# Fitting an antibody to a charged helical surface on carbonic anhydrase

A surface rich in arginine, lysine and glutamate is an awkward thing to bind. Water solvates these side chains well, and a binder that covers them must make up for the water it displaces. This site on a bacterial carbonic anhydrase mixes such residues with glutamines and nonpolar patches, mostly on helices.

The target sequence: MRFCTVINCMDGRVQLPVIQYLQNRFNCEYVDVISEPGPNRILAEQTDSTLIASILSRLTISVDKHQSRQIAVVGHHDCAGNPVSKETQLEHLHKAVQFIARRYPEHTVIGLWVDENWRVEEVC

The starting antibody Fv: VH: QVQLQQSGPRLVRPSQTLSLTCAISGDSVSADDVDWSWIRQSPSRGLEWLGRTTLFPRLKNDYAVSVKSRITVNPDTSRNQFTLQLNSVTPEDTALYYCAREPWKTGDFDIWGQGTLVTVSS VL: QSALTQPASVSGSPGQSITISCTGTSSDSLRGYFVSWYQQHPDKAPKVLLYEDSKRASGVSSRFSGSKSGNTASLTISGLQAEDQADYHCSSYITGQGDVFGGGTKLTVL

Structure prediction before any mutation:
């Protein structure tokens, strides 16, 4: 059984597109989902340390118990939890990816953008 | 405001353990938004990150591949400091050693200790 | 050898602009990760100048600017002054290696 992990927005419009993208991209059967409103902002701004700790704890469960070695972080068009320009969301996404990658140095970490047509693009 | 003060021996013999201490003032070793790192500098290899420790939300240490088998970084909350231990040293470990603060938000090394030159020789 | 390549030295005259490059040795080392830049005067610890490719650290003069295009980051110093004579280091996270510093660049102000 091959698992990967996504830190995704709770927005229902991005769930299936992201899961399907990752199953193909990482050749994984299952995708563990860690869900927050605007997770790229949360991980980039780091204003809520309790929430950051919860995200990291759930990520560690996926890595340790399911042997996930591949992790994605998601930003998307029309995100209520991160209602800023695409340019700013991408800046948040790059910061979030770097933060996760530095803490999981033996893992692959990527950033995904879901556009206005709900198509997934790997942007970092 | 935040200052890092290093201490430790300057001469270590081959095969022994190099031990350095970094005392923190103006911040906490257990702060919930920073990592604490050791970095060394030599003429042949330049600046080389060795490892980091983070206490929040729980203790996590990350080490550079080149030293991972020999290094330990230990935080000490009661003394507000963190230590470097590098085992089985050789002359190749002769370097100027720094401790540094690494904020999560910026991912840079924004505050450095004064540096400790450690010589490994017989 | 570091996974980040910098020129060993650069020089310039007061008032000129100079640029120091930092290039990943793998073709895409820097494309997804931020670069930081440090200034180091003799016998002193490095001091951060820039983070996130181009953002200036607190108290850093606007004469220092940064950019990244593809796999190469650049530090530019405009209006060169004598006190800019120092070593300059780039750093980034590199997949498979962790945090990495470039080999450093010695800037001489003539």
């Amino acid at each position: 059984m091959r698992f990967c992990t996504v830190i995704n927005c709770m927005d229902g419009r991005v769930q299936l597109p992201v899961i399907q993208y990752l199953q193909n991209r990482f050749n994984c059967e299952y995708v563990d989902v860690i869900s927050e409103p605007g997770p790229n902002r949360i991980l980039a701004e780091q204003t809520d340390s309790t929430l950051i700790a919860s995200i990291l704890s759930r990520l560690t469960i996926s890595v340790d118990k399911h042997q996930s070695r591949q992790i994605a972080v998601v930003g998307h068009h029309d995100c209520a939890g991160n209602p800023v320009s695409k340019e700013t969301q991408l800046e948040h996404l790059h910061k979030a990816v770097q933060f996760i990658a530095r803490r999981y140095p033996e893992h692959t970490v990527i950033g995904l953008w879901v556009d206005e047509n709900w198509r997934v693009e790997e942007v970092c | 405001q935040v200052q890092l003060q290093q201490s430790g021996p300057r001469l270590v013999r081959p095969s022994q353990t190099l031990s350095l201490t970094c005392a923190i003032s103006g911040d906490s070793v257990s702060a919930d938004d920073v990592d604490w790192s050791w970095i060394r500098q030599s003429p042949s290899r330049g600046l080389e990150w060795l490892g980091r420790t983070t206490l929040f939300p729980r203790l996590k240490n990350d080490y550079a591949v080149s030293v991972k088998s020999r290094i330990t970084v230990n935080p000490d909350t009661s003394r507000n400091q963190f230590t470097l231990q590098l085992n089985s040293v050789t002359p190749e470990d002769t370097a100027l050693y720094y401790c540094a603060r690494e904020p999560w938000k910026t991912g840079d090394f924004d505050i450095w200790g004064q540096g400790t030159l450690v010589t490994v020789s017989s | 050898q570091s996974a980040l390549t910098q020129p060993a030295s650069v020089s310039g005259s007061p008032g000129q602009s100079i640029t120091i490059s930092c290039t990943g040795t793998s073709s895409d080392s820097l494309r997804g990760y931020f670069v930081s830049w440090y200034q180091q005067h003799p016998d002193k610890a490095p001091k951060v100048l820039l983070y996130e490719d181009s953002k200036r650290a607190s108290g850093v003069s606007s004469r220092f600017s940064g950019s990244k295009s593809g796999n190469t980051a650049s530090l530019t110093i405009s209006g060169l002054q004598a006190e800019d004579q120092a070593d300059y280091h780039c750093s980034s996270y590199i997949t498979g290696q962790g945090d990495v510093f470039g080999g450093g660049t010695k800037l001489t102000v003539l």

All structures and binding effects here come from predictions, not measurements. HC and LC mark the antibody's heavy and light chains, each numbered sequentially. A script chose the mutations, and each mutant was built on and compared with the best design so far, called the reference.

## 1. LC G32R and LC Q97L

LC G32, in CDR-L1, only grazed target H94 and C124, while LC Q97, in CDR-L3, had no lasting contact. The predicted effect of the pair on binding was a large improvement, and this mutant became the reference.

LC R32 hydrogen-bonded to the backbone of target V109, and HC K60 settled against target R103. LC L97 stayed unengaged. The arginine's long reach is a plausible explanation, although neither mutation was tried alone.

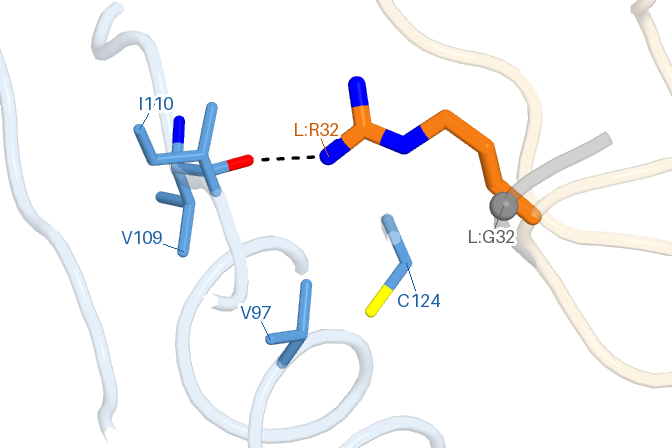
LC G32R, with the old residue in gray, the new one in orange, and target V97, V109, I110 and C124 in blue. Dashes in these pictures mark polar contacts in a single prediction; the text counts only contacts that most of the models share.

## 2. HC D32E

HC D32, in CDR-H1, lay against target S49 and hydrogen-bonded to it. Introduced here, glutamate was a neutral change for predicted binding and was not kept.

The longer side chain lost hold of target S49, while LC R32 picked up packing with target C124. Either the hydrogen bond was worth little or shifts elsewhere offset its loss.

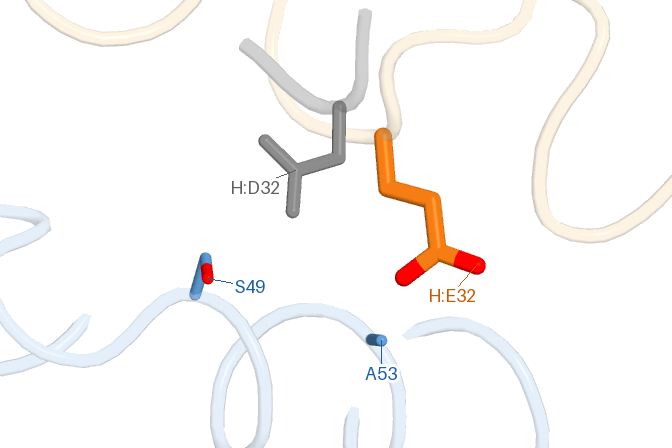
HC D32E beside target S49 and A53.

## 3. HC R52Q

Consider HC R52Q, which removed a CDR-H2 positive charge lying close to another, target R102. It left predicted binding about the same, and the reference stood.

The glutamine hydrogen-bonded to target R102, but LC Y33 lost its packing on target A101. Trading repulsion for a hydrogen bond sounds attractive, yet any benefit may have been small or cancelled by that loss.

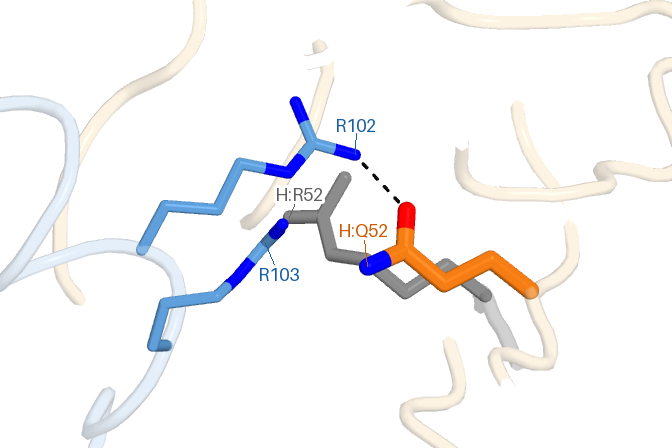
HC R52Q with target R102 and R103.

## 4. HC D35I and LC D99Y

Both aspartates formed salt bridges, HC D35 in CDR-H1 with target R103 and LC D99 in CDR-L3 with target R102. After the mutations, the modelled interface was plausibly as stable as before, and neither was retained.

HC I35 packed against target R103, while LC Y99 hardly reached target R102. Nearby, HC R52 gained a hydrogen bond to the target R102 backbone, HC P57 moved from target L56 to S57 and T60, and HC D32 lost its bond to target S49. This rearrangement may have compensated for the missing salt bridges.

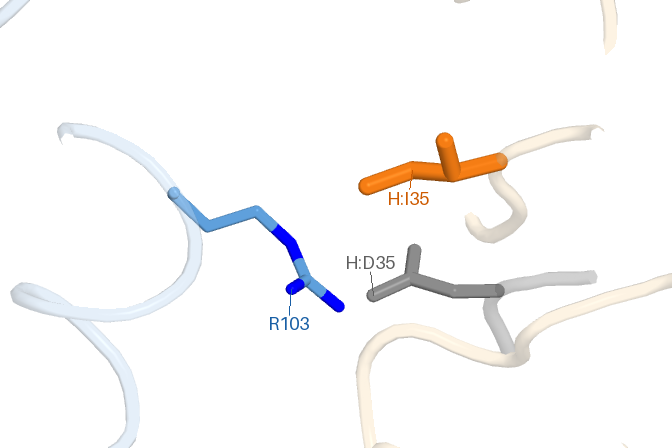
HC D35I next to target R103.

## 5. HC F56T

HC F56, in CDR-H2, rested on target A53 and made a backbone hydrogen bond to target R103. With threonine there, predicted binding was flat against the reference, so phenylalanine stayed.

The smaller residue only brushed target A53, which suggests that the ring's packing contributed little.

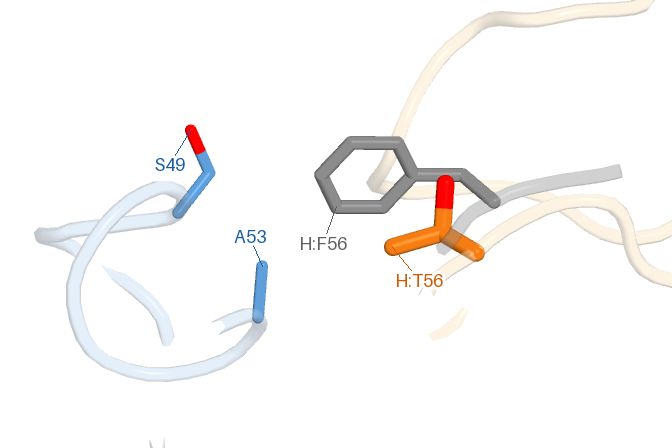
HC F56T near target S49 and A53.

## 6. HC F56E and HC W104D

HC F56 touched target A53 and R103, and HC W104, in CDR-H3, nestled among target Q46, I52, F99 and R103. This mutant registered a predicted regression from the reference and was dropped.

HC E56 formed a salt bridge with target R103. HC D104 paired with both target R102 and R103 but kept only F99 as a packing partner, and HC D35 switched from target R103 to R102. The new ion pairs probably could not repay the lost packing and the cost of desolvating the acids, though the blame cannot be divided between the mutations.

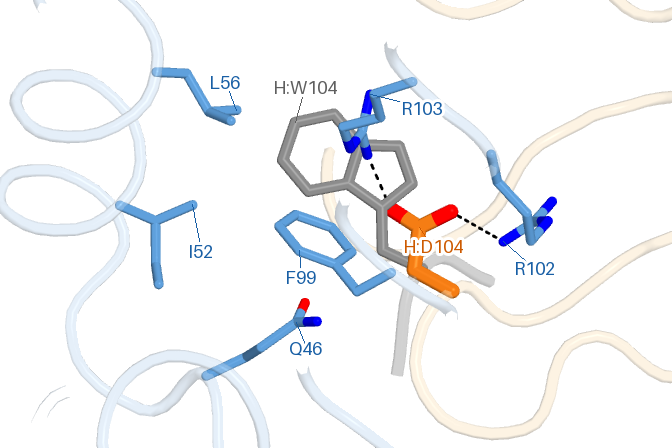
HC W104D among target Q46, I52, L56, F99, R102 and R103.

## 7. LC R31K and LC L97V

Neither LC R31 in CDR-L1 nor LC L97 in CDR-L3 touched the target consistently. The computed effect on binding was neutral, leaving the reference in place.

The replacements also stayed out of contact, so these conservative swaps probably had little to act on.

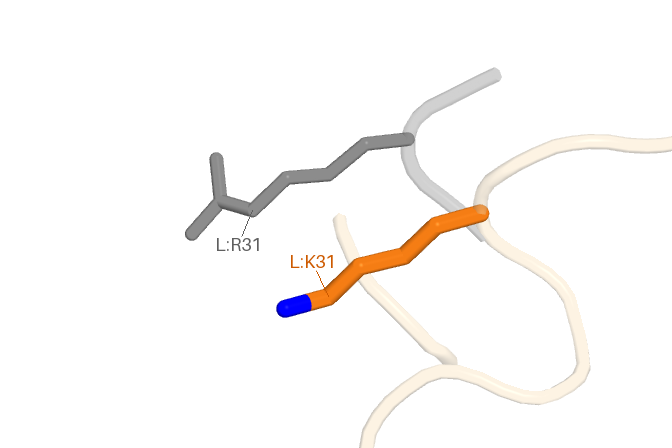
LC R31K, with no target residue close enough to draw.

## 8. HC G107T

HC G107, in CDR-H3, made glancing contact with target Q98 and R102. Threonine proved a neutral change for predicted binding and was not adopted.

It packed against both residues. There was apparently room for a small side chain, but no clear reward for filling it.

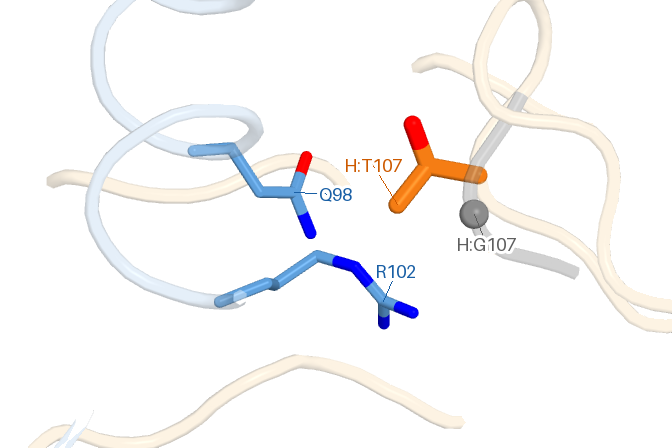
HC G107T beside target Q98 and R102.

## 9. HC T54S

HC T54S trimmed a methyl group from a CDR-H2 residue at the edge of target R103. It made no real difference to modelled binding, and threonine remained.

Serine's contact was just as faint, suggesting that the methyl did little.

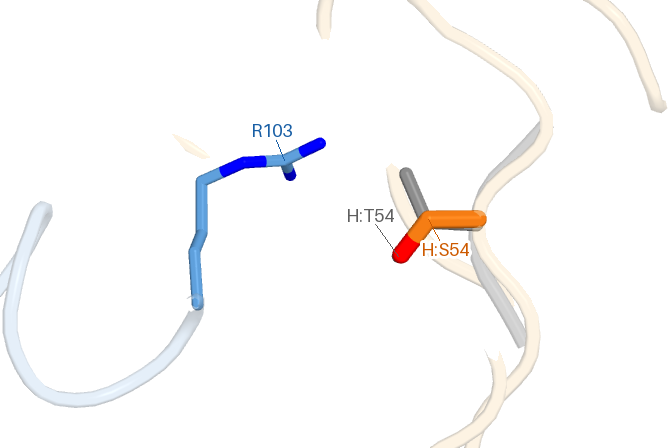
HC T54S near target R103.

## 10. HC K105S and LC F34W

HC K105, in CDR-H3, skimmed target A44, E45 and K95. LC F34, in CDR-L1, lay on target H94 and K95, with a backbone hydrogen bond to target Q98. The modelled interface after these mutations was plausibly less stable, and both were discarded.

HC S105 packed against target Q46. LC W34 contacted target K95 and Q98 but left H94, and HC K60 lost its packing on target R103. The bulkier ring may have fitted this helix less well, but removing the lysine could also have mattered.

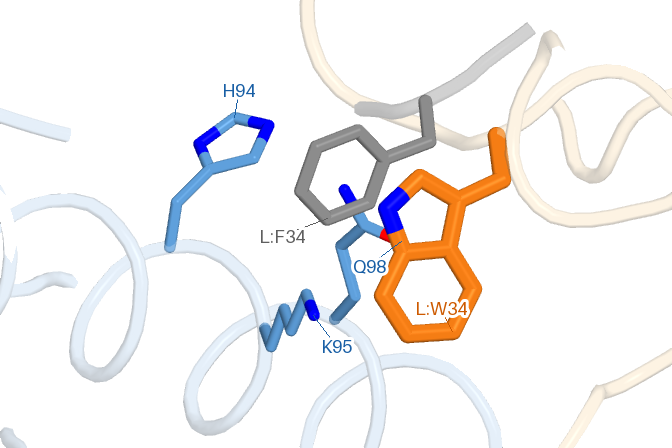
LC F34W with target H94, K95 and Q98.

## 11. HC E102L

HC E102, in CDR-H3, formed a salt bridge with target R102. With leucine in its place, predicted binding was up by a large margin, making this the new reference.

Leucine packed against the same arginine, and no other contacts changed. Arginine offers a hydrocarbon stem as well as a charge, and LC D99 already supplied a counterion. Leucine probably covered that surface without the cost of burying another carboxylate.

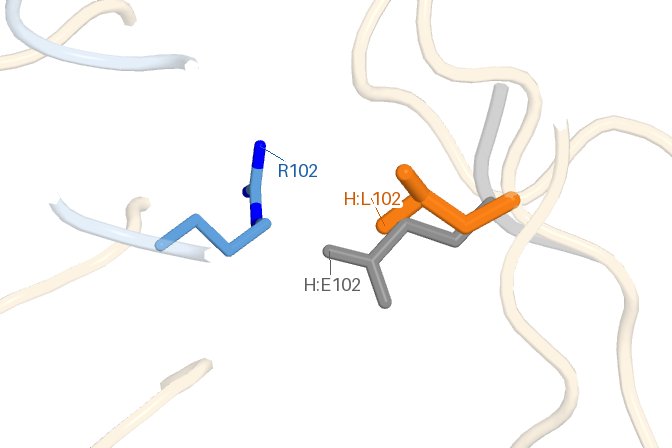
HC E102L beside target R102.

## 12. LC Y33R and LC F34R

These CDR-L1 aromatics lined one target helix, LC Y33 on Q98 and A101, and LC F34 on H94 and K95. The double mutant marked a large predicted regression and was rejected.

No reliable bound arrangement emerged, so the new contacts are unknown. Losing both rings while adding positive charge near target K95 is a plausible cause.

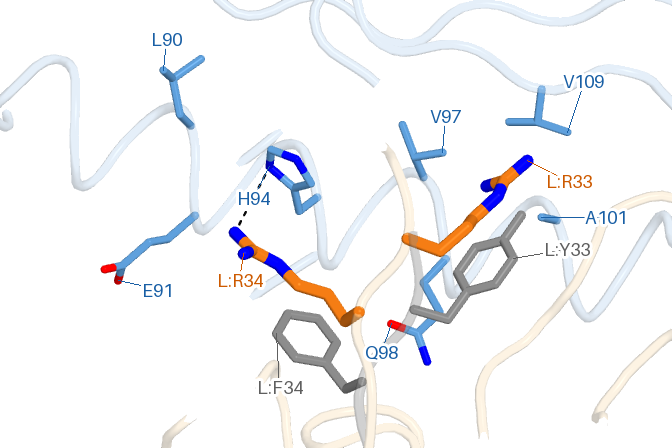
LC Y33R and LC F34R with nearby target residues, including E91, H94, Q98 and A101.

## 13. HC K105R

In the current reference, HC K105 leaned on target Q46. The effect of arginine on predicted binding was neutral, so lysine stayed.

HC R105 kept that packing and added a hydrogen bond to the backbone of target E45. Such a bond may gain little when water can serve equally well.

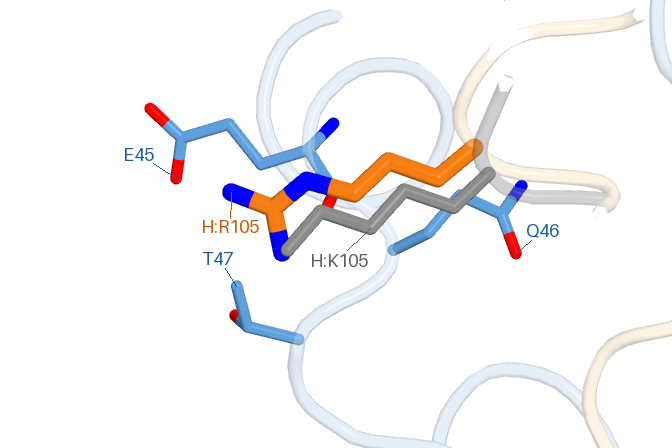
HC K105R near target E45, Q46 and T47.

## 14. HC D35I

HC D35 still held its salt bridge to target R103. Introduced alone into this reference, isoleucine was a large setback for predicted binding and was not kept.

HC I35 found no stable contact. HC P57 came away from target L56, LC Y33 left target A101, and LC F34 lost its hydrogen bond to target Q98, although LC R32 gained one there.

The same mutation had been tolerated in mutant 4, where LC D99Y accompanied it and HC E102 was still present. Perhaps the aspartate mattered more once that glutamate was gone, or perhaps the tyrosine had allowed a compensating fit.

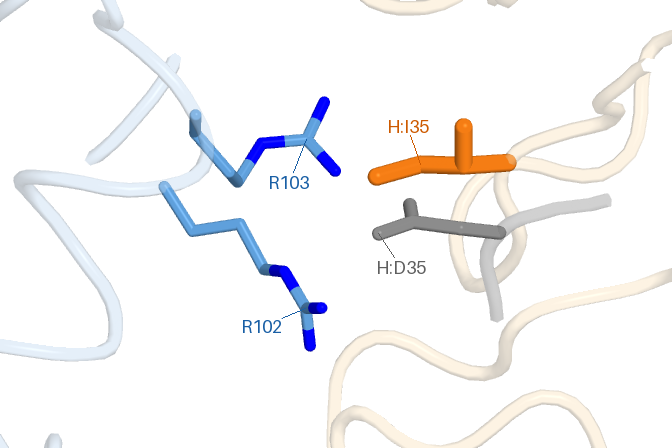
HC D35I with target R102 and R103.

## 15. HC R58E

HC R58E reversed the charge of a CDR-H2 residue that touched target T60 and formed a salt bridge with target D64. It helped predicted binding and was carried into the reference.

HC E58 made a backbone hydrogen bond to target R103, and HC K105 made one to target K95, while HC W104 lost its packing on R103. No new salt bridge appeared, so the gain may reflect a subtle repositioning or longer-range attraction to the target's arginines.

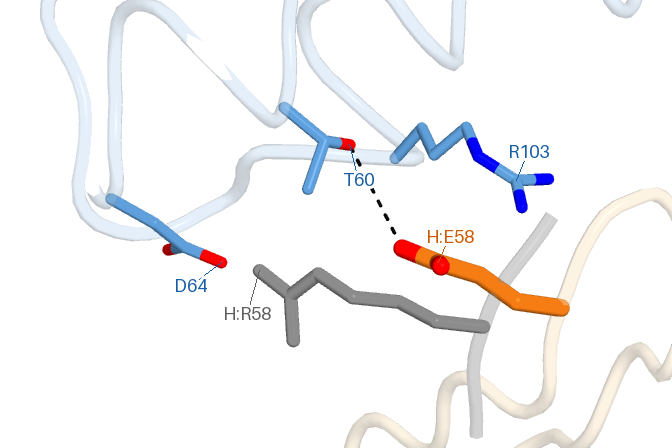
HC R58E with target T60, D64 and R103.

## 16. LC Y33L

LC Y33 covered target Q98 and A101. With leucine there, the modelled interface was plausibly less stable, and tyrosine was retained.

LC L33 made no lasting contact. The hydrogen bonds from LC R32 to target V109 and from LC F34 to target Q98 disappeared, as did the packing of HC K105 on target Q46. The ring probably helped seat the whole loop, which would also fit mutant 12.

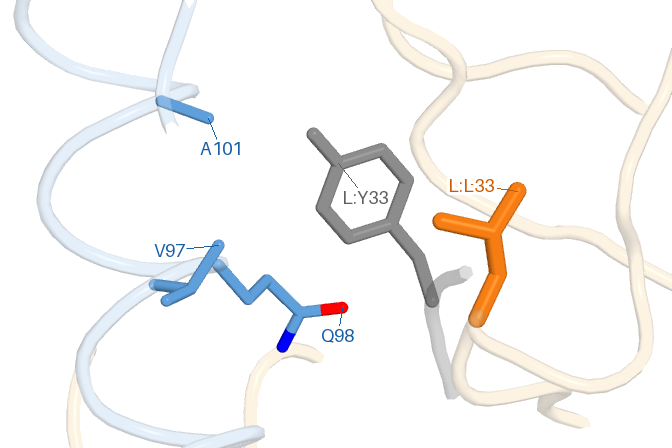
LC Y33L beside target V97, Q98 and A101.

## What this target wants from a binder

The best design carried LC G32R, LC Q97L, HC E102L and HC R58E. Its interface was modelled with confidence, and it was predicted to bind far better than the start.

Its sequence: VH: QVQLQQSGPRLVRPSQTLSLTCAISGDSVSADDVDWSWIRQSPSRGLEWLGRTTLFPELKNDYAVSVKSRITVNPDTSRNQFTLQLNSVTPEDTALYYCARLPWKTGDFDIWGQGTLVTVSS VL: QSALTQPASVSGSPGQSITISCTGTSSDSLRRYFVSWYQQHPDKAPKVLLYEDSKRASGVSSRFSGSKSGNTASLTISGLQAEDQADYHCSSYITGLGDVFGGGTKLTVL

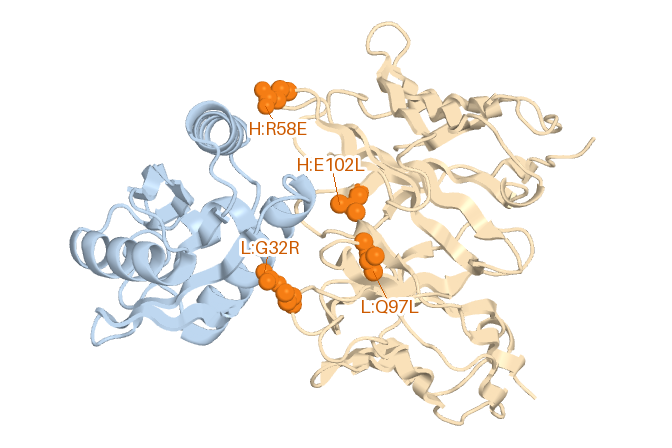
The whole final complex, with the target in pale blue, the binder in pale orange, and side chains that differ from the start as orange spheres.

Around target R102 and R103, the predictions favored a balance of acids and nonpolar packing. That meant leucine at HC 102 and aspartate at HC 35, although the latter's salt bridge was not evident in the final model. Glutamate was preferred to arginine at HC 58. LC D99 supplied a counterion and HC W104 packed against target Q46 and F99, but neither was varied alone.

Along target H94 to A101, the predictions favored tyrosine at LC 33. Paired mutations also supported, less certainly, phenylalanine at LC 34 and an arginine at LC 32 reaching the target V109 backbone.

Conservative swaps at lightly engaged positions offered little. The predictions argued against exchanging the interface's aromatic rings for charges, and against judging a design by its salt bridges: the models favored keeping the rings and giving the target's arginines something to pack against as well as something to pair with.